Substitutions in an antibody Fv against a Bacillales general stress protein

Target, general stress protein from Bacillales: MKEIKSIEDWESVVEQSNEESVFLLKHSSTCPVSAAGYHAFEKFETDIPKYYLVVQASRPLSNEVASDLGIRHESPQLFLLKDGKAVWNASHYSISNSKIKLAVEANG

Starting Fv, with VH and VL each numbered sequentially: VH: QVQLQESGAGLVKPSETLSLTCGVAGGSISPYFWSWIRQPPGKGLEWIGEISSVGYTLYNPSLKSRVTISVDTSKSQFSLKLSSVTAADTAVYYCARIVYDYYDSNYFDYWGQGTLVTVSS VL: DIQMTQSPSILSASVGDRVTITCRASQSIFNSLAWYQQKPGKAPTLVIYDATSLQSGVPSRFSGTESGTEFTLTISSLQPDDFATYYCQQSFGYTITFGQGTKLEIK

This is the structural model for those sequences.
Amino acid sequence: MKEIKSIEDWESVVEQSNEESVFLLKHSSTCPVSAAGYHAFEKFETDIPKYYLVVQASRPLSNEVASDLGIRHESPQLFLLKDGKAVWNASHYSISNSKIKLAVEANG
Amino acid sequence: QVQLQESGAGLVKPSETLSLTCGVAGGSISPYFWSWIRQPPGKGLEWIGEISSVGYTLYNPSLKSRVTISVDTSKSQFSLKLSSVTAADTAVYYCARIVYDYYDSNYFDYWGQGTLVTVSS
Amino acid sequence: DIQMTQSPSILSASVGDRVTITCRASQSIFNSLAWYQQKPGKAPTLVIYDATSLQSGVPSRFSGTESGTEFTLTISSLQPDDFATYYCQQSFGYTITFGQGTKLEIK
């Protein structure tokens, strides 16, 4: 998984989503649920590019993501992006191998 | 200082549509999230739904079939329409801003003063 | 939906008392809880966010705690201005829900 830290990084991820589906994880460095979600997502095998941001380290970026996607901020929060839009998202305990797999199968 | 103010008709007939507007002053609609919350007289608070500055909505499932929330960023306003109202929809209606902080919980930091809407023949 | 259950529904107390209002979540919500104060005819105002963090301008006699699914709002020495209705609110789920409220009234 590749960390993004800046608005410029985010703009590149959005542009990439016009070519292929991409994942973005909002990870909280202070939350055990986020650590579990991070590990589950990290181990999920896929050819879909995986990105993450650390909310506490990149708060302006996290806010821009919520604004651009129009989805209220949560952490942990995982997005599947396609054509600059979140076609699927999950937060907290919904970030699991089985639910990520279903999202890829449905939107992928 | 952000200030929110509800406006709209205070009396609505049964089966008609309740329509309210929230004006936002001292701040921008973008990039925040905005909510409608209601309180029947003598009762508790009920979240109706929310909207982003780009128009993405999320509604309370119990109201979803009757609720439309919209936003006009050029006028710094967002609105509520609730269709097919009954006496049970009589309440004080609040608009509010959604924010989050260090632990990423969402809460309402600014509220409008509220407006009573009565559903009566 | 995550249900929030407040207790008691009504609390009678005197100025100077230490009072505690409890809110219990139907599942774990971690820190995703806020407390609001509402006086008659007024909008709610934020008291506590992130379960334990005091909102700016709120007196230090207010405090919040969390333990598992149980959350408390405590007023260490009740003042006349504190008689109001208090609501908890969760935002861990996809929908936002409030507790049914606790009316704090003068004994």

All structures and binding outcomes here were predicted by computation, not measured.

The first mutant carried VH D101G, in CDR-H3. The starting Fv could not be placed reliably on the target, so Asp101 had no assignable contacts. Predicted binding was far stronger, and the mutant became the running best. Gly101 only grazed target Arg59, too little to explain the gain. Glycine may have let the loop adopt a shape that the charged, less flexible aspartate disfavored.

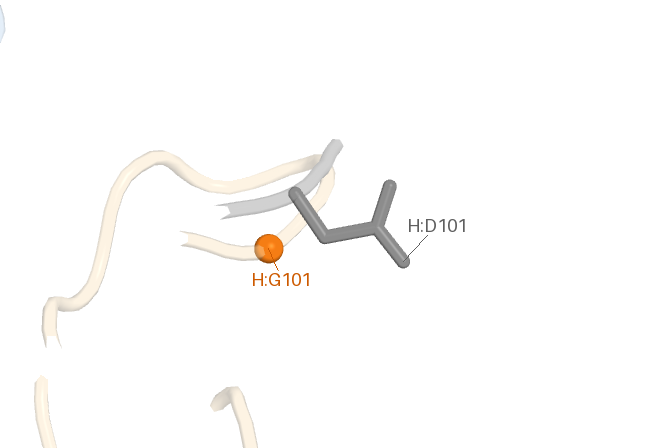
VH D101G, with the old side chain in gray and the new in orange; target residues, blue in the close-ups, are too distant to appear here. The close-ups each come from a single predicted structure, whose polar contacts are dashed; some don't hold up in repeat predictions, and the text doesn't count them.

Next came VL S32Y, at a CDR-L1 serine with no consistent target contact. The mutant scored far below the running best and was dropped. It had no dependable binding pose, so the cause was uncertain, though a bulky ring may have been hard to fit in the space of a serine.

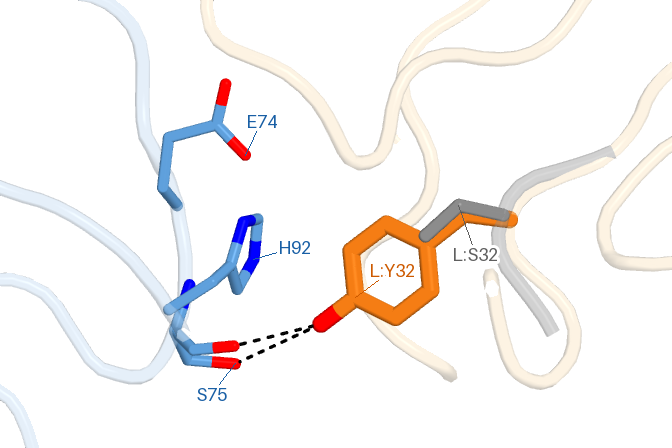
VL S32Y with target Glu74, Ser75 and His92.

VL Y94S replaced a CDR-L3 tyrosine that lightly brushed target Arg72. The substitution was predicted to be harmless, with no clear benefit, and was not carried forward. Ser94 made the same marginal contact, suggesting that the ring contributed little.

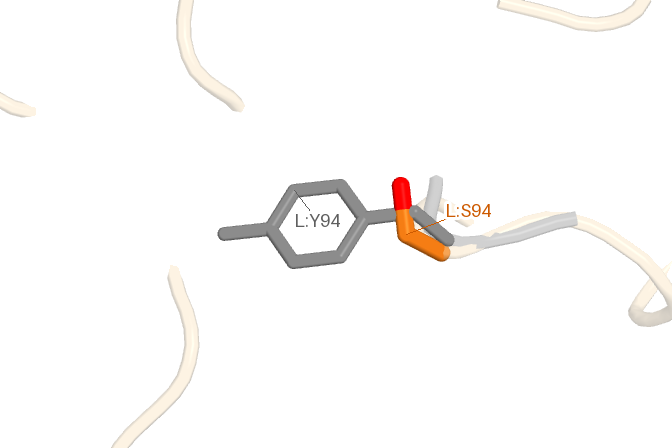
VL Y94S, with no target residue near enough to draw.

VH D104N altered a CDR-H3 aspartate that formed a salt bridge with target Arg59 and lay against target His73 and Ser75, hydrogen bonding to both. The modelled interface deteriorated, and Asp104 was retained. Asn104 instead touched and hydrogen bonded to target His92, and the Fv shifted. New contacts included VH Pro31 with target Asn63 and VH Ser53 with target Ser67, while VH Glu50 and Ile98 left target Arg72 and VH Ser52 left target Gly70. Asparagine is nearly the same size as aspartate, so the carboxylate's charge or hydrogen bonding probably helped set the pose.

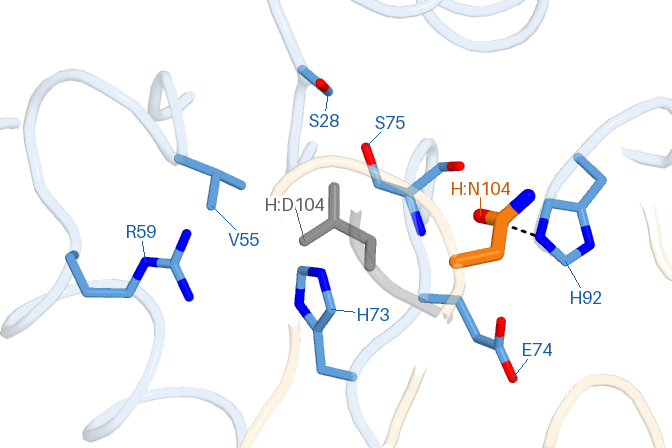
VH D104N with target residues including Arg59, His73, Ser75 and His92.

In VH N106E, the residue replaced was a CDR-H3 asparagine that rested against target Arg72 and hydrogen bonded to the backbone of target His73. Predicted binding was much weaker, and the running best stood. No reliable pose emerged. Although glutamate might seem a natural partner for arginine, it is longer than asparagine and lacks the amide's hydrogen bond donor, so it may have been unable to keep the backbone contact.

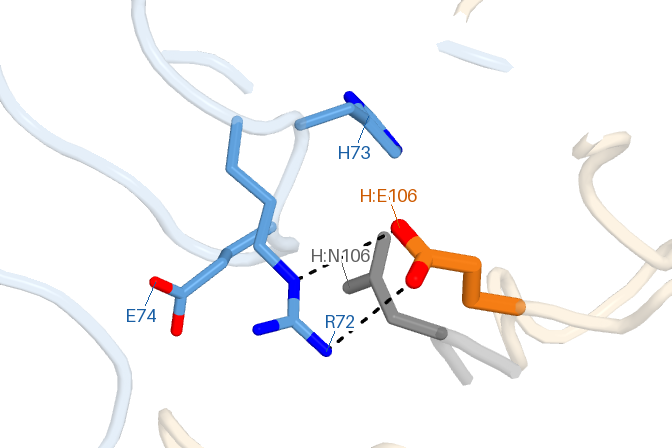
VH N106E with target Arg72, His73 and Glu74.

VH D104Q returned to the aspartate that engaged target Arg59, His73 and Ser75. This mutant scored below the running best and was set aside. Like asparagine, Gln104 contacted and hydrogen bonded to target His92 in a shifted pose. VH Phe33 lost its packing against target Ile71 and Arg72, and VH Glu50 also left that arginine. Neutral amides of different lengths had behaved alike, which again pointed to the carboxylate.

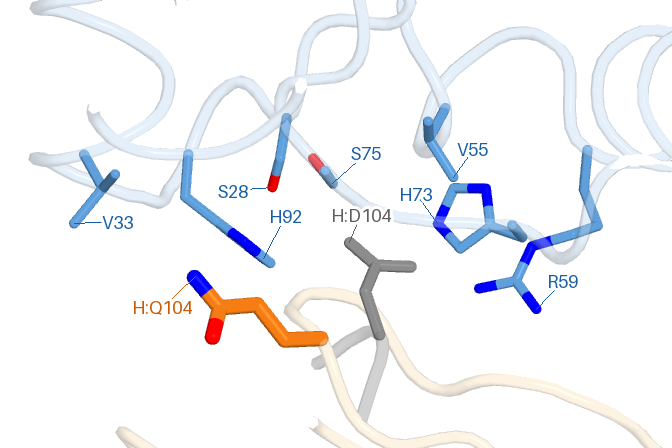
VH D104Q with target residues including Arg59, His73, Ser75 and His92.

VH Y100S removed a CDR-H3 tyrosine that lay against target Arg59, Asn63 and His73 and hydrogen bonded to Asn63. The substitution was predicted to be helpful and joined the running best. Ser100 kept only a faint contact with target His73, so the contacts did not explain the improvement. A smaller residue may have eased the fit of the loop in this background.

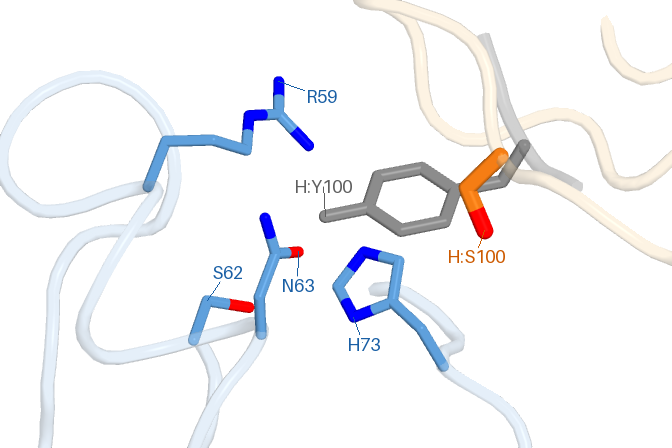
VH Y100S with target Arg59, Ser62, Asn63 and His73.

The next mutant combined VH D104L/N106Y with VL F92N. VH Asp104 had engaged target Arg59, His73 and Ser75, and VH Asn106 had contacted target Arg72 and His73. In CDR-L3, VL Phe92 had packed against target Val33, His92 and Tyr93, with its backbone hydrogen bonded to that histidine. The combination was expected to reduce affinity greatly and was discarded. The Fv could no longer be positioned with confidence. Losing polar contacts in CDR-H3 and losing aromatic packing in CDR-L3 were both plausible causes, but their effects could not be separated.

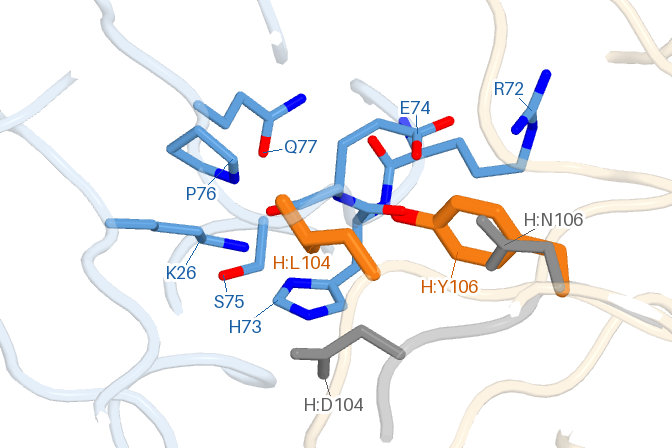
VH D104L/N106Y laid onto the earlier design's pose, with target residues including Arg72, His73, Glu74 and Ser75.

VL F30R changed a CDR-L1 phenylalanine that sat against target Pro32, Val33 and Tyr93. Predicted binding was weaker, so Phe30 stayed. Arg30 touched target Cys31 and Val33 and hydrogen bonded to the backbone of target Ser75, while VL Ile96 gained contact with target Arg72. These additions apparently did not make up for removing an aromatic ring from a largely nonpolar patch.

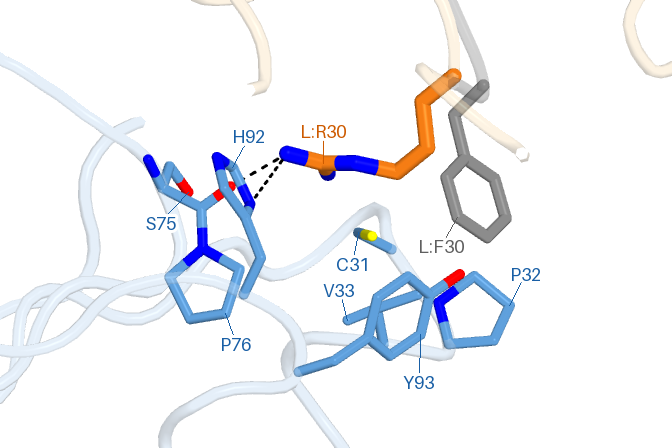
VL F30R with target residues including Cys31, Pro32, Val33, Ser75 and Tyr93.

VL S32Y was then tried in the background containing VH Ser100, where VL Ser32 still lacked a lasting target contact. It was predicted to be harmful and was not kept. This time Tyr32 could be seen hydrogen bonding to the backbone of target Ser75. The cost of accommodating the ring may have exceeded the value of that bond.

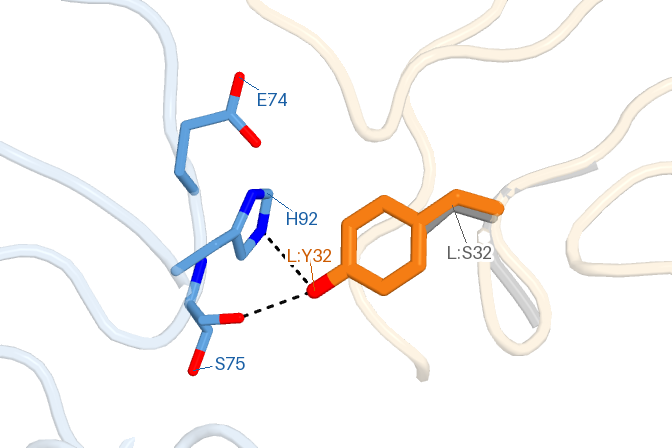
VL S32Y beside target Glu74, Ser75 and His92.

VH S52V replaced a CDR-H2 serine that lay against target Gly70. The mutant scored far below the running best, which remained unchanged. The model gave no trustworthy pose. A glycine lets a partner come very close to the target's backbone, and the branched, nonpolar valine may have been too wide for that approach.

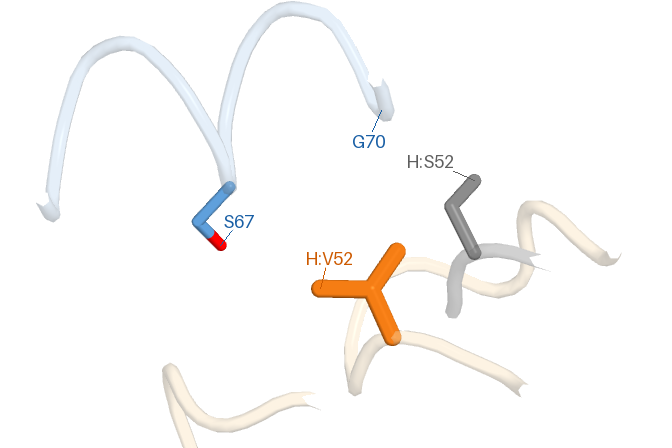
VH S52V with target Ser67 and Gly70.

VH I98L exchanged a CDR-H3 isoleucine, packed against target Arg72, for its isomer. The modelled interface improved, making this the running best. Leu98 kept the contact with target Arg72 and VL Ile96 joined it there, although VL Phe30 lost touch with target Tyr93. Moving the side chain's branch farther from the backbone may have allowed a better fit around the arginine's aliphatic stem.

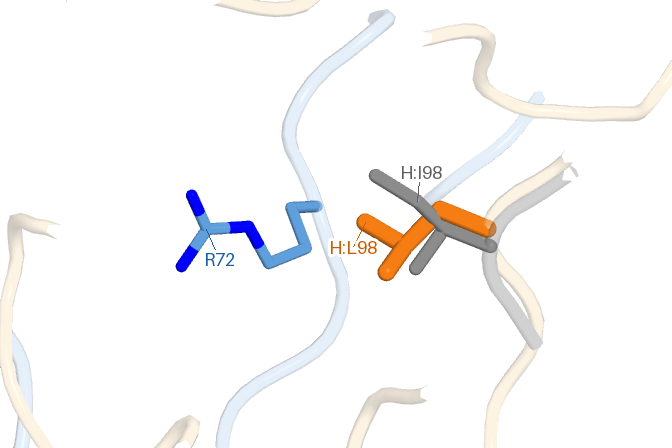
VH I98L with target Arg72.

VH F33H/Y56N/N106E altered all three VH loops. Phe33 in CDR-H1 had covered target Ala66, Gly70, Ile71 and Arg72, while Tyr56 in CDR-H2 had rested on target Gly70 and Ile71. Asn106 had contacted target Arg72 and the His73 backbone. Predicted binding was far weaker, and none of the substitutions was kept. No convincing pose was obtained. N106E alone had behaved similarly in an earlier background and might have been sufficient, so the result said little about the other two positions.

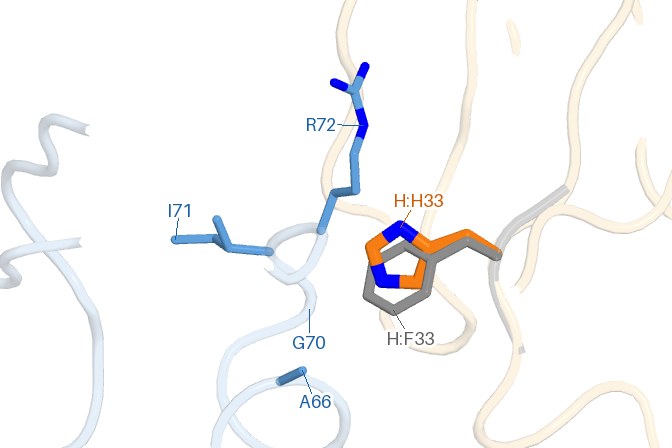
VH F33H laid onto the earlier design's pose, with target Ala66, Gly70, Ile71 and Arg72.

VH S100Y was then combined with VL G93S/Y94S. VH Ser100 had only skimmed target His73. In CDR-L3, Gly93 had made marginal contact with target Arg72, and the backbone of Tyr94 had hydrogen bonded to it. The mutant scored above the running best and replaced it. The restored VH Tyr100 packed against target Arg59, Asn63 and His73 and hydrogen bonded to target Ser62 and Asn63. The backbones of VL Ser93 and Ser94 both bonded to target Arg72.

Elsewhere, VH Tyr102 gained packing and a backbone hydrogen bond with target Gln56, and VH Tyr103 reached target Thr30. VH Asp104 lost its salt bridge to target Arg59, VH Ser52 its hydrogen bond to the target Gly70 backbone, and VH Tyr56 its contact with target Ile71. No single substitution could be credited. Since removing VH Tyr100 had earlier been favorable and VL Y94S alone had been neutral, their effects may have depended on the surrounding sequence.

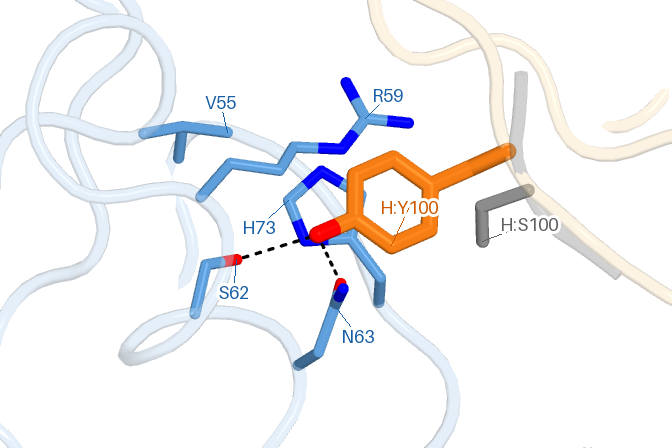
VH S100Y with target Val55, Arg59, Ser62, Asn63 and His73.

VL S32Y was made on this new background, again at a serine without a stable target contact. It was expected to reduce affinity, and Ser32 was retained. Tyr32 hydrogen bonded to the backbone of target Ser75 and leaned on target His92, while VL Phe92 gained contact with target Tyr93. The added contacts did not explain the decline, but crowding by the ring would be consistent with all three backgrounds.

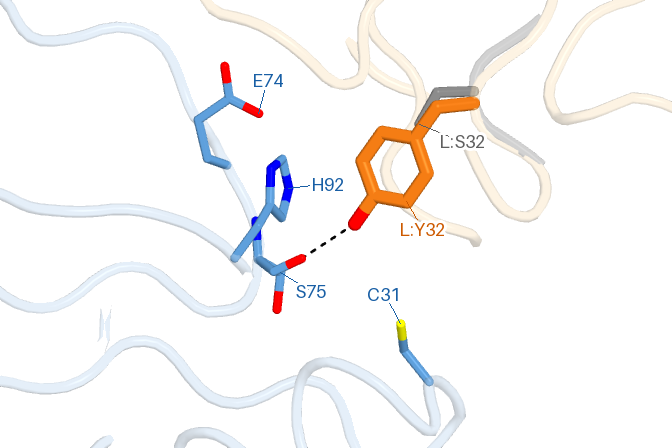
VL S32Y with target Cys31, Glu74, Ser75 and His92.

VH P31V/F33W/L58M changed CDR-H1 and CDR-H2. Pro31 had scarcely reached target Ser67, Phe33 had covered target Ala66, Gly70, Ile71 and Arg72, and Leu58 had just brushed target Arg72. The modelled interface deteriorated sharply, and the mutant was dropped. Val31 remained peripheral, Trp33 kept the same partners and added a hydrogen bond to the target Gly70 backbone, and Met58 packed against target Arg72. The previously lost contacts of VH Ser52, Tyr56 and Asp104 returned. However, VH Glu50 no longer packed against target Arg72, and VH Tyr100 lost its packing on target Arg59 and its bond to target Ser62. The new side chains may together have disturbed the fit around Arg72, though none was tested alone.

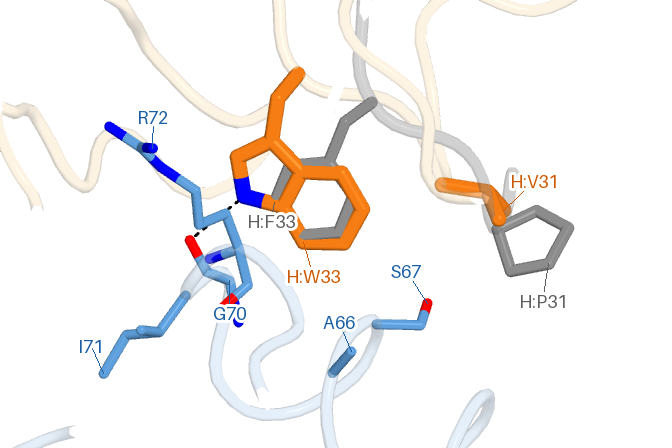
VH P31V/F33W with target Ala66, Ser67, Gly70, Ile71 and Arg72.

The best design overall carried VH I98L/D101G and VL G93S/Y94S, with VH position 100 back at its original tyrosine. It had a confidently modelled interface and far stronger predicted binding than the starting Fv.

Its sequence: VH: QVQLQESGAGLVKPSETLSLTCGVAGGSISPYFWSWIRQPPGKGLEWIGEISSVGYTLYNPSLKSRVTISVDTSKSQFSLKLSSVTAADTAVYYCARLVYGYYDSNYFDYWGQGTLVTVSS VL: DIQMTQSPSILSASVGDRVTITCRASQSIFNSLAWYQQKPGKAPTLVIYDATSLQSGVPSRFSGTESGTEFTLTISSLQPDDFATYYCQQSFSSTITFGQGTKLEIK

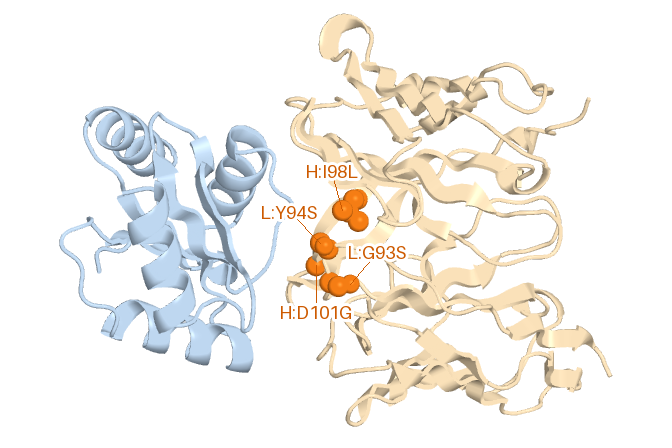
The whole final complex, with the target in pale blue, the Fv in pale orange and the side chains that differ from the start as orange spheres.

The predictions favored a binder that enclosed the target loop from Gly70 to Ser75, especially Arg72. That arginine was met by a salt bridge from VH Glu50, by aromatic or aliphatic packing from VH Phe33, VH Leu98 and VL Ile96, and by backbone hydrogen bonds from VL Ser93 and Ser94. Short polar side chains suited the region around target His73: an amide at VH 106 and a carboxylate at VH 104, whose salt bridge to target Arg59 appeared dispensable. Aromatic residues covered the flanks, with VH Tyr56 on target Leu69 and Gly70, VL Phe30 on target Val33 and Tyr93, and VL Phe92 on target His92. VH Tyr100 reached the target helix around Asn63, although its value seemed to depend on context.

Small residues were preferred at VH 101 (glycine) and at VH 52 and VL 32 (serine). The predictions argued against aspartate at VH 101, neutral amides at VH 104, glutamate at VH 106, valine at VH 52, arginine at VL 30 and tyrosine at VL 32. Several larger side chains made new hydrogen bonds in mutants that still scored lower, so preserving the fit around the target loop appeared to matter more than adding contacts.